A methionine, long, flexible and nonpolar, sits on a helix of the putative pre-16S rRNA nuclease from a Rhodobiaceae bacterium. The site around it also holds leucines, a tyrosine, several lysines and a short stretch of strand. The candidates below are variants of a 64-residue helical minibinder against this target, each made from the best design so far and compared with it. The structures and every shift in binding come from computation, not from experiment.

Target sequence: MYTDDPQEFYNNLNKELPLLGIDPGTKNIGLAISDINKTIATPLDVLKNKKYKDLVNFINETQNNHGLSGIVIGYPINMDGTIGPKAQSSNSLADNLDKDTDLPILLWDERLSTTVVEKMLISADISRNKRKKNIDKLAASYILQGFLDLASKLKES

Starting binder: MTRFERVFLEAARQERWPAGPGSPAYQHLMATAGHMLEDEADDLTDDELVEKLRKIIRALAEAR

The two are predicted to dock like this:
């Protein structure tokens, strides 16, 4: 199943397994992973050229090696709240993954995450080549961490 | 404590970052900064690294 309701998603998670974060991007797919306690996101990898089969293979390998409790996909709706091409792409990705995995999937509202990460890299004088190489997995980490911050508040009940 | 962990702690102290080392927010920021800098951190003096880390911390604080 996939949802845009963080509470519904959280209620369906295995408590002892990490989450995978996905920034679907426009060209490449950024990937991040949480710890088993779902508190800290870290950048993981970039899959070049937005190939769905490479994503499915990555998910299956990660599931076999570590286990996963669920998937958080960036949901970059327009700033006015409407569904644009980027958000439609995330919806299509979620629908396809729901058919190919048993994992719960969250569409997480993350307007401007790549822009924020780019500004941080520029502020720290990170070279253009390094920024281009790493931006997508850093963005995926920020997307995932956004949900983890909310989830920590949901645990308190 | 690794060199990076020690220098990151000093940068966070100078920026008065509110989360302490035992918190998830601190650990996420440190991991993010490590991925941003990669090998480049090894080519910097501790003072140069502190200054770069302070810029990263400041940029993230402004974004949040």
């Amino acid at each position: 199943m996939y949802t845009d309701d963080p509470q519904e998603f959280y209620n369906n998670l295995n408590k002892e397994l990490p989450l995978l974060g996905i920034d679907p991007g426009t060209k490449n797919i950024g990937l991040a992973i949480s710890d088993i306690n779902k508190t800290i996101a870290t950048p993981l990898d970039v899959l070049k050229n937005k190939k769905y089969k490479d994503l499915v293979n990555f998910i299956n390998e990660t599931q076999n090696n570590h286990g996963l409790s669920g998937i958080v996909i960036g949901y970059p709706i327009n700033m006015d709240g409407t569904i644009g091409p980027k958000a439609q792409s995330s919806n299509s990705l979620a629908d396809n993954l729901d058919k190919d995995t048993d994992l719960p999937i969250l569409l997480w509202d993350e307007r401007l995450s790549t822009t924020v990460v780019e500004k941080m890299l520029i502020s720290a004088d990170i070279s253009r080549n390094k920024r281009k190489k790493n931006i997508d997995k850093l963005a995926a980490s920020y997307i995932l961490q956004g949900f983890l911050d909310l989830a920590s508040k949901l645990k308190e009940s | 404590m690794t060199r990076f962990e020690r220098v990151f702690l000093e940068a966070a102290r100078q920026e008065r970052w509110p989360a302490g080392p035992g918190s998830p927010a601190y650990q996420h920021l440190m991991a993010t900064a490590g991925h941003m800098l990669e090998d480049e951190a090894d080519d910097l003096t501790d003072d140069e690294l502190v200054e770069k880390l302070r810029k990263i911390i400041r940029a993230l604080a402004e974004a949040r």

The first candidate, H28E+L60Y, changes His28 in the binder's second helix and Leu60 in its fourth. The starting design cannot be placed reliably on the target, so neither residue has known partners. The candidate is predicted to bind more weakly and is set aside. Its own placement is also uncertain, leaving no contacts to explain the decline.

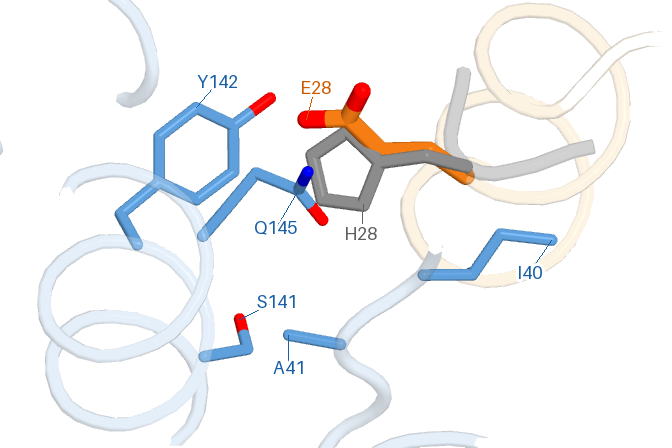
H28E near target Ala41, Ser141, Tyr142 and Gln145, with the old side chain in gray, the new one in orange and target residues in blue. Each close-up shows one of several predicted models, with close polar atoms joined by dashes; the description keeps to bonds found in a majority of the models.

P24Y+L60F puts aromatic rings in place of the binder's Pro24, in the second helix, and Leu60, again with no earlier contacts to go on. Predicted binding is about the same. The model still offers no dependable arrangement of the two proteins, and the starting design stays.

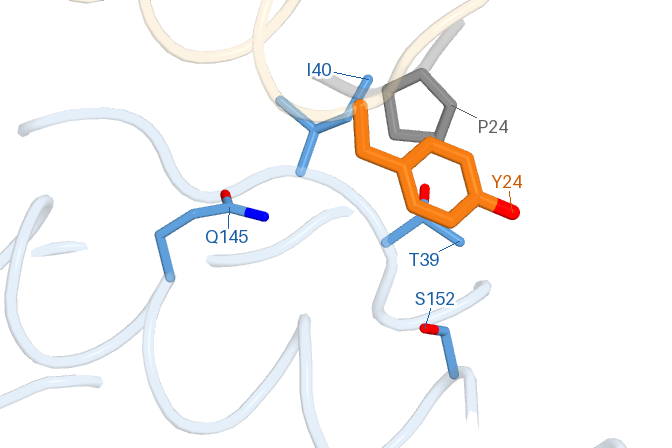
P24Y with target Thr39, Ile40, Gln145 and Ser152.

A31E+E38R adds a negative charge at the binder's Ala31, in the second helix, and reverses the charge of Glu38, in the following loop. Neither has assignable contacts in the starting design. The pair is predicted to be tolerated but brings no gain. The binder's position remains unresolved, and neither mutation is kept.

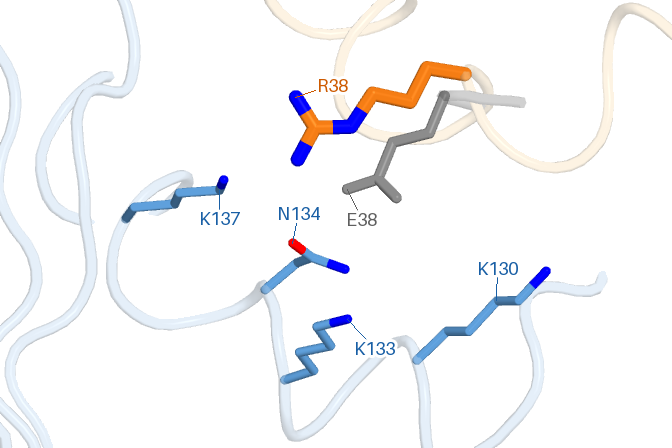
E38R beside target Lys130, Lys133, Asn134 and Lys137.

T32M+K55R replaces Thr32 in the binder's second helix and Lys55 in its fourth, whose partners are likewise undefined. This candidate is expected to be a much stronger binder and becomes the best design so far. The complex now has a credible geometry, with binder Met32 against target Leu138 and Tyr142, and binder Arg55 against target Ser123. Methionine plausibly reaches a hydrophobic surface that the short, polar threonine serves poorly, although the effects of the two mutations cannot be separated.

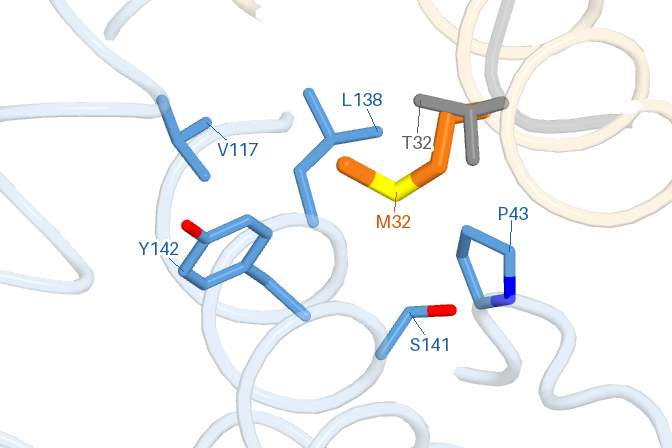
T32M among target Pro43, Val117, Leu138, Ser141 and Tyr142.

On this new background, L37F+R55T alters binder Leu37, which grazes target Ile126 from the end of the second helix, and Arg55, which rests on target Ser123. Binding is predicted to be essentially unchanged, and the pair is not adopted. Phe37 makes fuller contact with Ile126, while Thr55 keeps the packing on Ser123 and adds hydrogen bonds to it. Additional contacts evidently need not add up to a predicted gain.

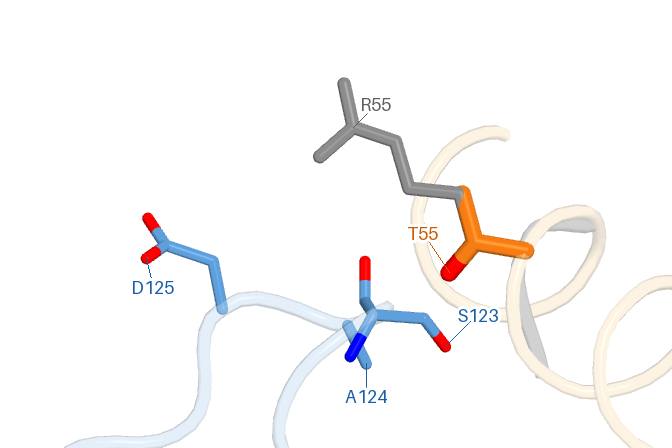
R55T next to target Ser123, Ala124 and Asp125.

H28S+A59D involves the binder's second and fourth helices. His28 lies against target Ala41, Tyr142 and Gln145 and hydrogen-bonds to both the backbone and side chain of target Ser141, while Ala59 touches target Met120. The pair is predicted to be severely damaging. Ser28 bonds to the Ala41 backbone and to Gln145 but no longer reaches Ser141 or Tyr142. Asp59 meets target Lys119 and Met120 and bonds to Ser123, and binder Lys52 gains a salt bridge with target Asp125. These polar links may fail to repay the loss of the ring, or the cost of placing a carboxylate against methionine.

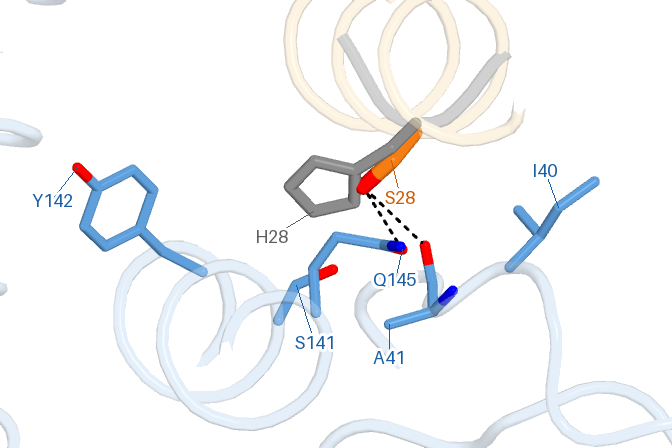
H28S with target Ala41, Ser141, Tyr142 and Gln145.

H28T+L60I introduces beta-branched residues at binder His28, the partner of target Ser141, and Leu60, which leans on target Met120. The candidate is predicted to bind far more weakly, and it can no longer be positioned with confidence. Removal of the histidine, shared with the previous candidate, is a likely cause, though isoleucine may contribute.

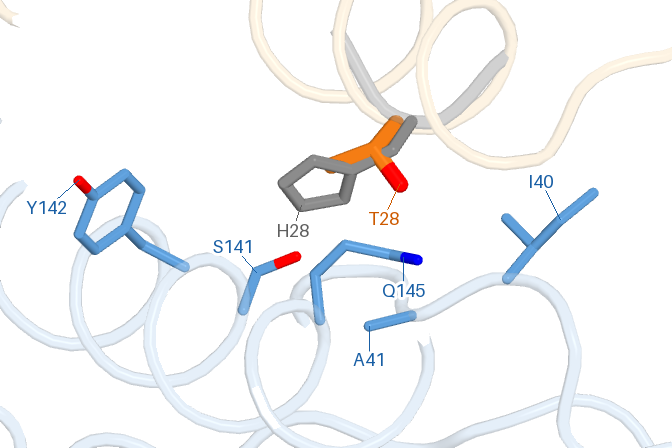
H28T near target Ile40, Ala41, Ser141 and Gln145.

K52Y+A63M falls within the binder's fourth helix, where Lys52 hydrogen-bonds to the backbone of target Ala124 and Ala63 contacts target Val116. The result is expected to be a much weaker binder. No trustworthy complex emerges, so a lost hydrogen bond and crowding by the new side chains remain only possible explanations.

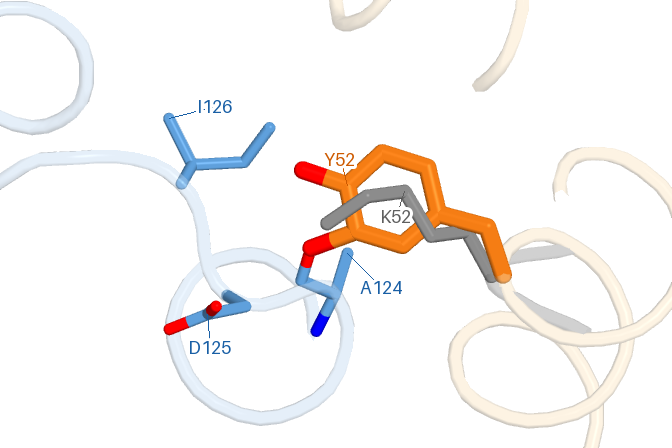
K52Y beside target Ala124, Asp125 and Ile126.

The single mutation L60P replaces the binder leucine that lies on target Met120. It is predicted to be tolerated, without an advantage that would carry it forward. Pro60 touches target Val116 as well as Met120. Proline usually disrupts a helix, but this close to the end of the chain a distortion may cost little.

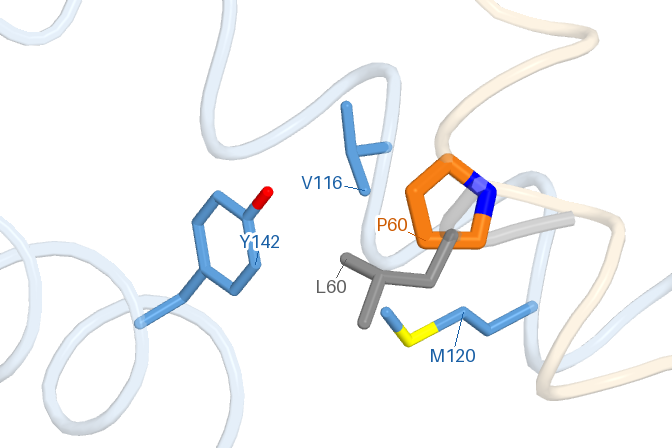
L60P with target Val116, Met120 and Tyr142.

H28T+M36Y changes two residues of the binder's second helix. His28 spans target Ala41 and the helix bearing Ser141, and Met36 nestles among target Met120, Leu121 and Leu138. Predicted binding falls steeply, and the binder loses its defined placement. A rigid tyrosine might fit badly where methionine can bend, but H28T has already accompanied a similar loss, so the harm cannot be assigned to Tyr36.

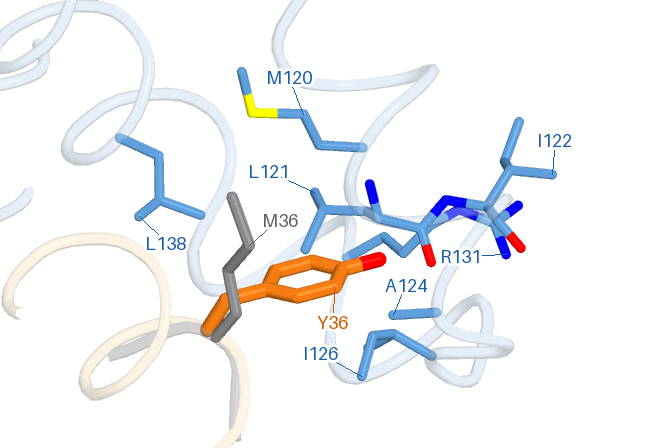
M36Y, with the variant laid onto the earlier design's pose, near target Met120, Leu121, Ile126 and Leu138.

H35T+R64Q exchanges binder His35, which touches target Pro43 from the second helix, and the terminal Arg64, which has no lasting contact with the target. The candidate is predicted to bind far more tightly, and both mutations are carried forward. Thr35 retains Pro43 and also meets target Asn134 and Leu138, while binder Glu38 and Asp39 form salt bridges with target Lys133. Gln64 finds no regular partner. Position 35 is therefore the likelier source, perhaps because a smaller residue lets the helix and its acidic neighbors settle closer, but no candidate tests it alone.

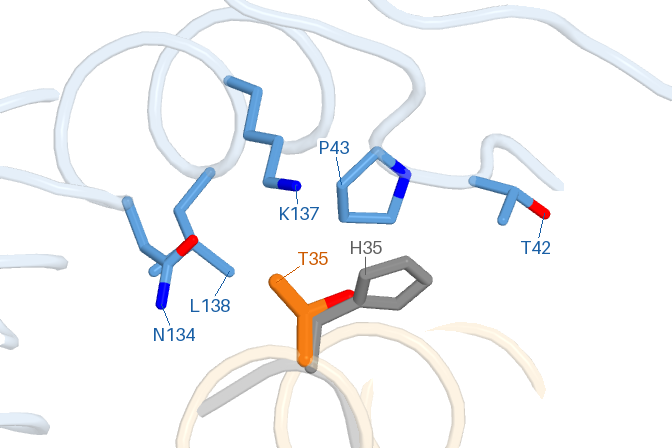
H35T among target Thr42, Pro43, Asn134, Lys137 and Leu138.

E40D+A59V shortens Glu40 in the binder's third helix, which forms a salt bridge with target Lys130, and enlarges Ala59, now in contact with target Lys119 and Met120. The pair is predicted to be advantageous and joins the best design so far. Asp40 preserves the bridge and also packs against Lys130, Val59 keeps alanine's partners, and binder Leu29 comes into contact with target Met120. A closer ion pair, fuller nonpolar coverage of the methionine, or both could account for the gain.

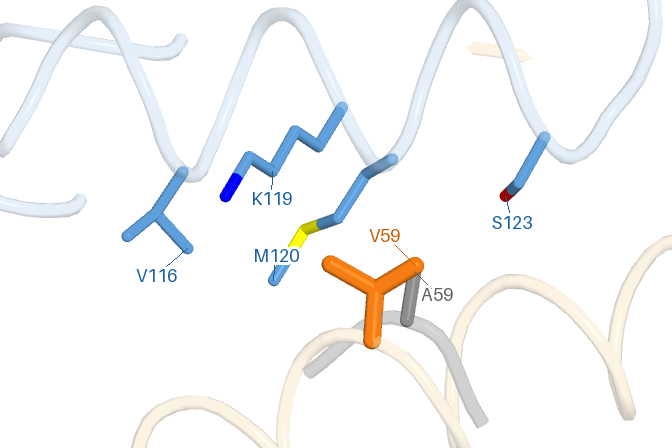
A59V with target Val116, Lys119, Met120 and Ser123.

M36I substitutes one hydrophobic residue for another where the binder meets target Met120, Leu121 and Leu138. The candidate is expected to be a weaker binder. Ile36 keeps those partners and adds target Ile126, and binder Lys52 pairs with target Asp125. However, the binder's Leu37 leaves Ile126, its Glu38 loses the salt bridge to target Lys133, and its Asp40 stops packing on target Lys130. Branching near the backbone may shift this whole segment, whereas unbranched methionine can adapt to the surface.

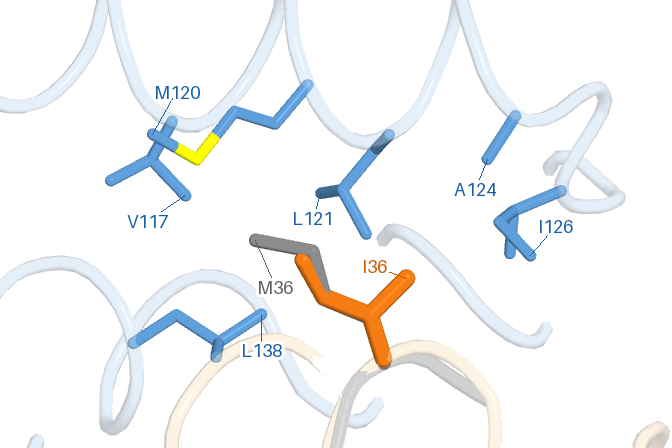
M36I among target Met120, Leu121, Ile126 and Leu138.

L60F places an aromatic ring where the binder's leucine contacts target Met120. It is predicted to bind more tightly and is retained. Phe60 reaches target Tyr142 as well as Met120, plausibly because its broad face suits both an aromatic and a sulfur-containing neighbor. Binder His28 also trades its hydrogen bonds with target Ser141 for one to the Ala41 backbone, now packing on Ser141 instead of Ala41, and binder Ala31 meets target Thr42. The same mutation brought no gain alongside P24Y, perhaps because that binder lacked a settled interface to extend.

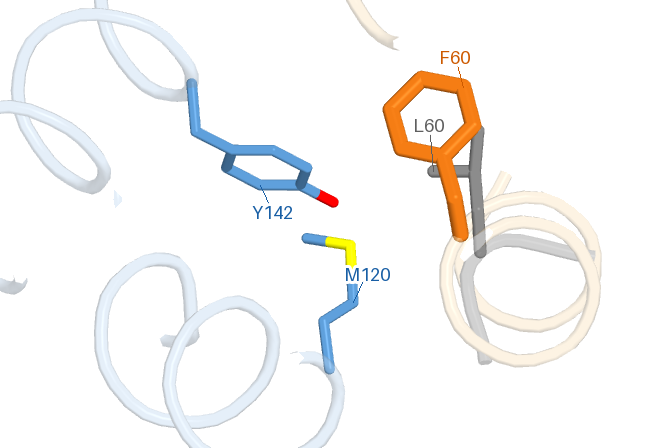
L60F beside target Met120 and Tyr142.

R55N+F60V shrinks two side chains of the binder's fourth helix. Arg55 at this stage rests on target Ser123 and forms a salt bridge with Asp125, while Phe60 spans target Met120 and Tyr142. The combination is predicted to be highly damaging. Asn55 hydrogen-bonds to Ser123 but offers no charge to Asp125, and Val60 reaches only Met120. Binder His28 returns to its earlier bonding, and Ala31 parts from target Thr42. The contacts gained with phenylalanine are thus undone, and the missing salt bridge may add to the cost.

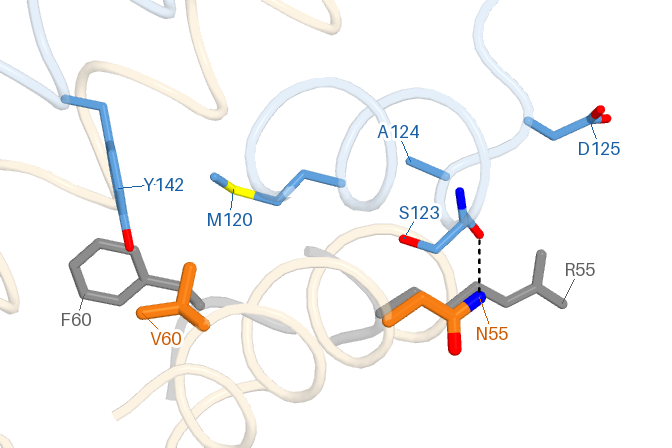
R55N+F60V with target Met120, Ser123, Asp125 and Tyr142.

Q27M+H28L makes adjacent binder positions nonpolar. Gln27 lies on target Ile40, and His28 bonds to the backbone of target Ala41 while touching Ser141 and Gln145. The candidate is predicted to bind much more weakly. Met27 still meets Ile40, and Leu28 fits against Ala41, Ser141 and Gln145, but the hydrogen bond is gone and binder Met32 loses contact with target Pro43. Covering polar groups without bonding to them is probably costly, although Met27 may share the blame.

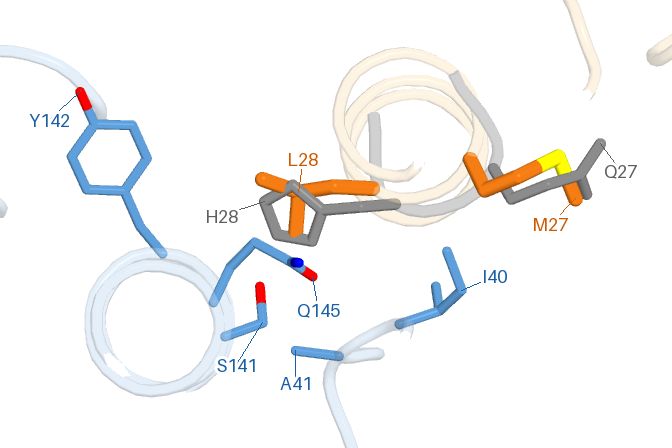
Q27M+H28L near target Ile40, Ala41, Ser141 and Gln145.

L29K+R55Q adds a charge at binder Leu29, which only skims target Met120, and removes one at Arg55, the partner of target Ser123 and Asp125. A far weaker binder is expected. Lys29 brushes target Met120 and Tyr142, while Gln55 lies on target Ala124 and hydrogen-bonds to Asp125 and the Ser123 backbone. Packing shifts elsewhere too: the binder's Met36 moves from target Met120 to Ile126, its Leu37 loses Ile126, and its Met32 loses target Pro43. A charge beside the hydrophobic patch may unsettle the interface, though its effect is entangled with that of the lost salt bridge.

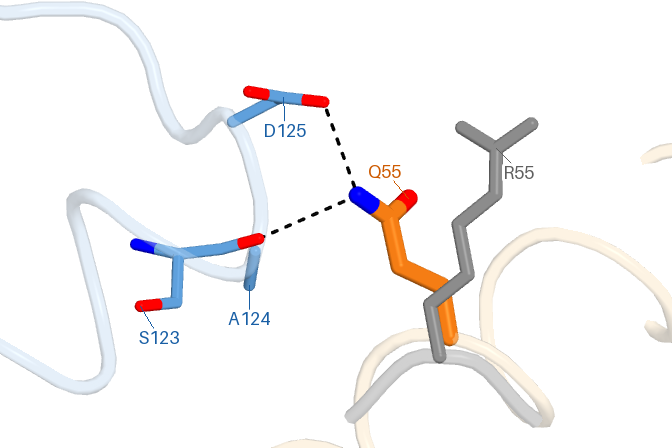
R55Q, with the old binder laid onto the new pose, beside target Ser123, Ala124 and Asp125.

D40I+F60Y removes the binder carboxylate paired with target Lys130 and adds a hydroxyl to the ring lying on target Met120 and Tyr142. Predicted binding stays about level, so the best design so far is unchanged. Tyr60 keeps the ring's contacts, and Ile40 packs on Lys130 without a salt bridge. Among other shifts, binder Asp39 now touches Lys130 and pairs with target Lys133, which may compensate for the missing charge.

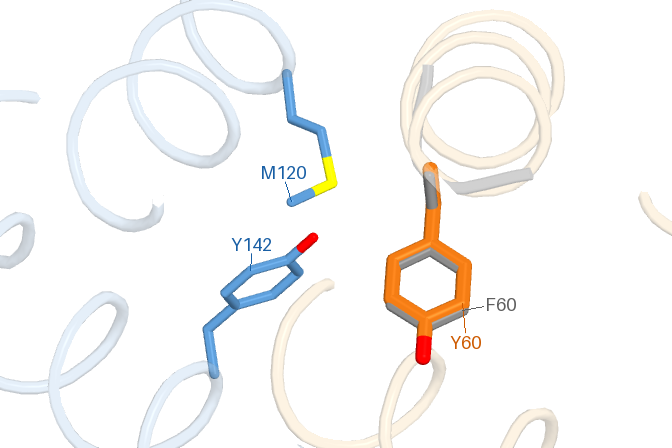
F60Y with target Met120 and Tyr142.

The best design overall is the one produced by the single L60F mutation. It carries T32M+H35T+E40D+K55R+A59V+L60F+R64Q, has a confidently modelled interface, and is predicted to bind far more tightly than the starting design.

Final binder: MTRFERVFLEAARQERWPAGPGSPAYQHLMAMAGTMLEDDADDLTDDELVEKLRRIIRVFAEAQ

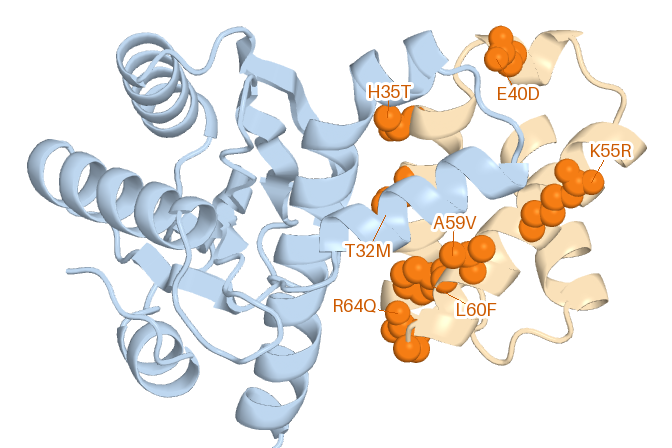
The whole final complex, with the target in pale blue, the binder in pale orange and the side chains that differ from the start as orange spheres.

The predictions favor a binder whose second and fourth helices cover the hydrophobic surface formed by target Met120, Leu121, Leu138 and Tyr142. On the second helix, this means flexible methionines at binder positions 32 and 36 and a compact threonine at 35, next to target Pro43. On the fourth, Ile56, Val59 and an aromatic residue at 60 gather around target Met120. Single mutations support Met36 over isoleucine and Phe60 over leucine, while the other tested preferences rest on paired changes, including the apparent tolerance of tyrosine at 60.

Around this center, the models favor matched polar groups. Binder His28 supplies both a ring and a hydrogen bond between target Ala41 and Ser141, and every candidate that replaces it is predicted to bind more weakly. Acidic residues at binder positions 38 to 40 complement target Lys130 and Lys133, with some apparent freedom in where the charge sits. Binder Lys52 and Arg55 engage the target from Ser123 to Asp125, although threonine at 55 is tolerated in one pairing. The predictions argue against giving up His28 or branching the side chain at 36 and, less directly, against trading the ring at 60 for valine or placing charges at binder positions 29 and 59, beside the target's Met120.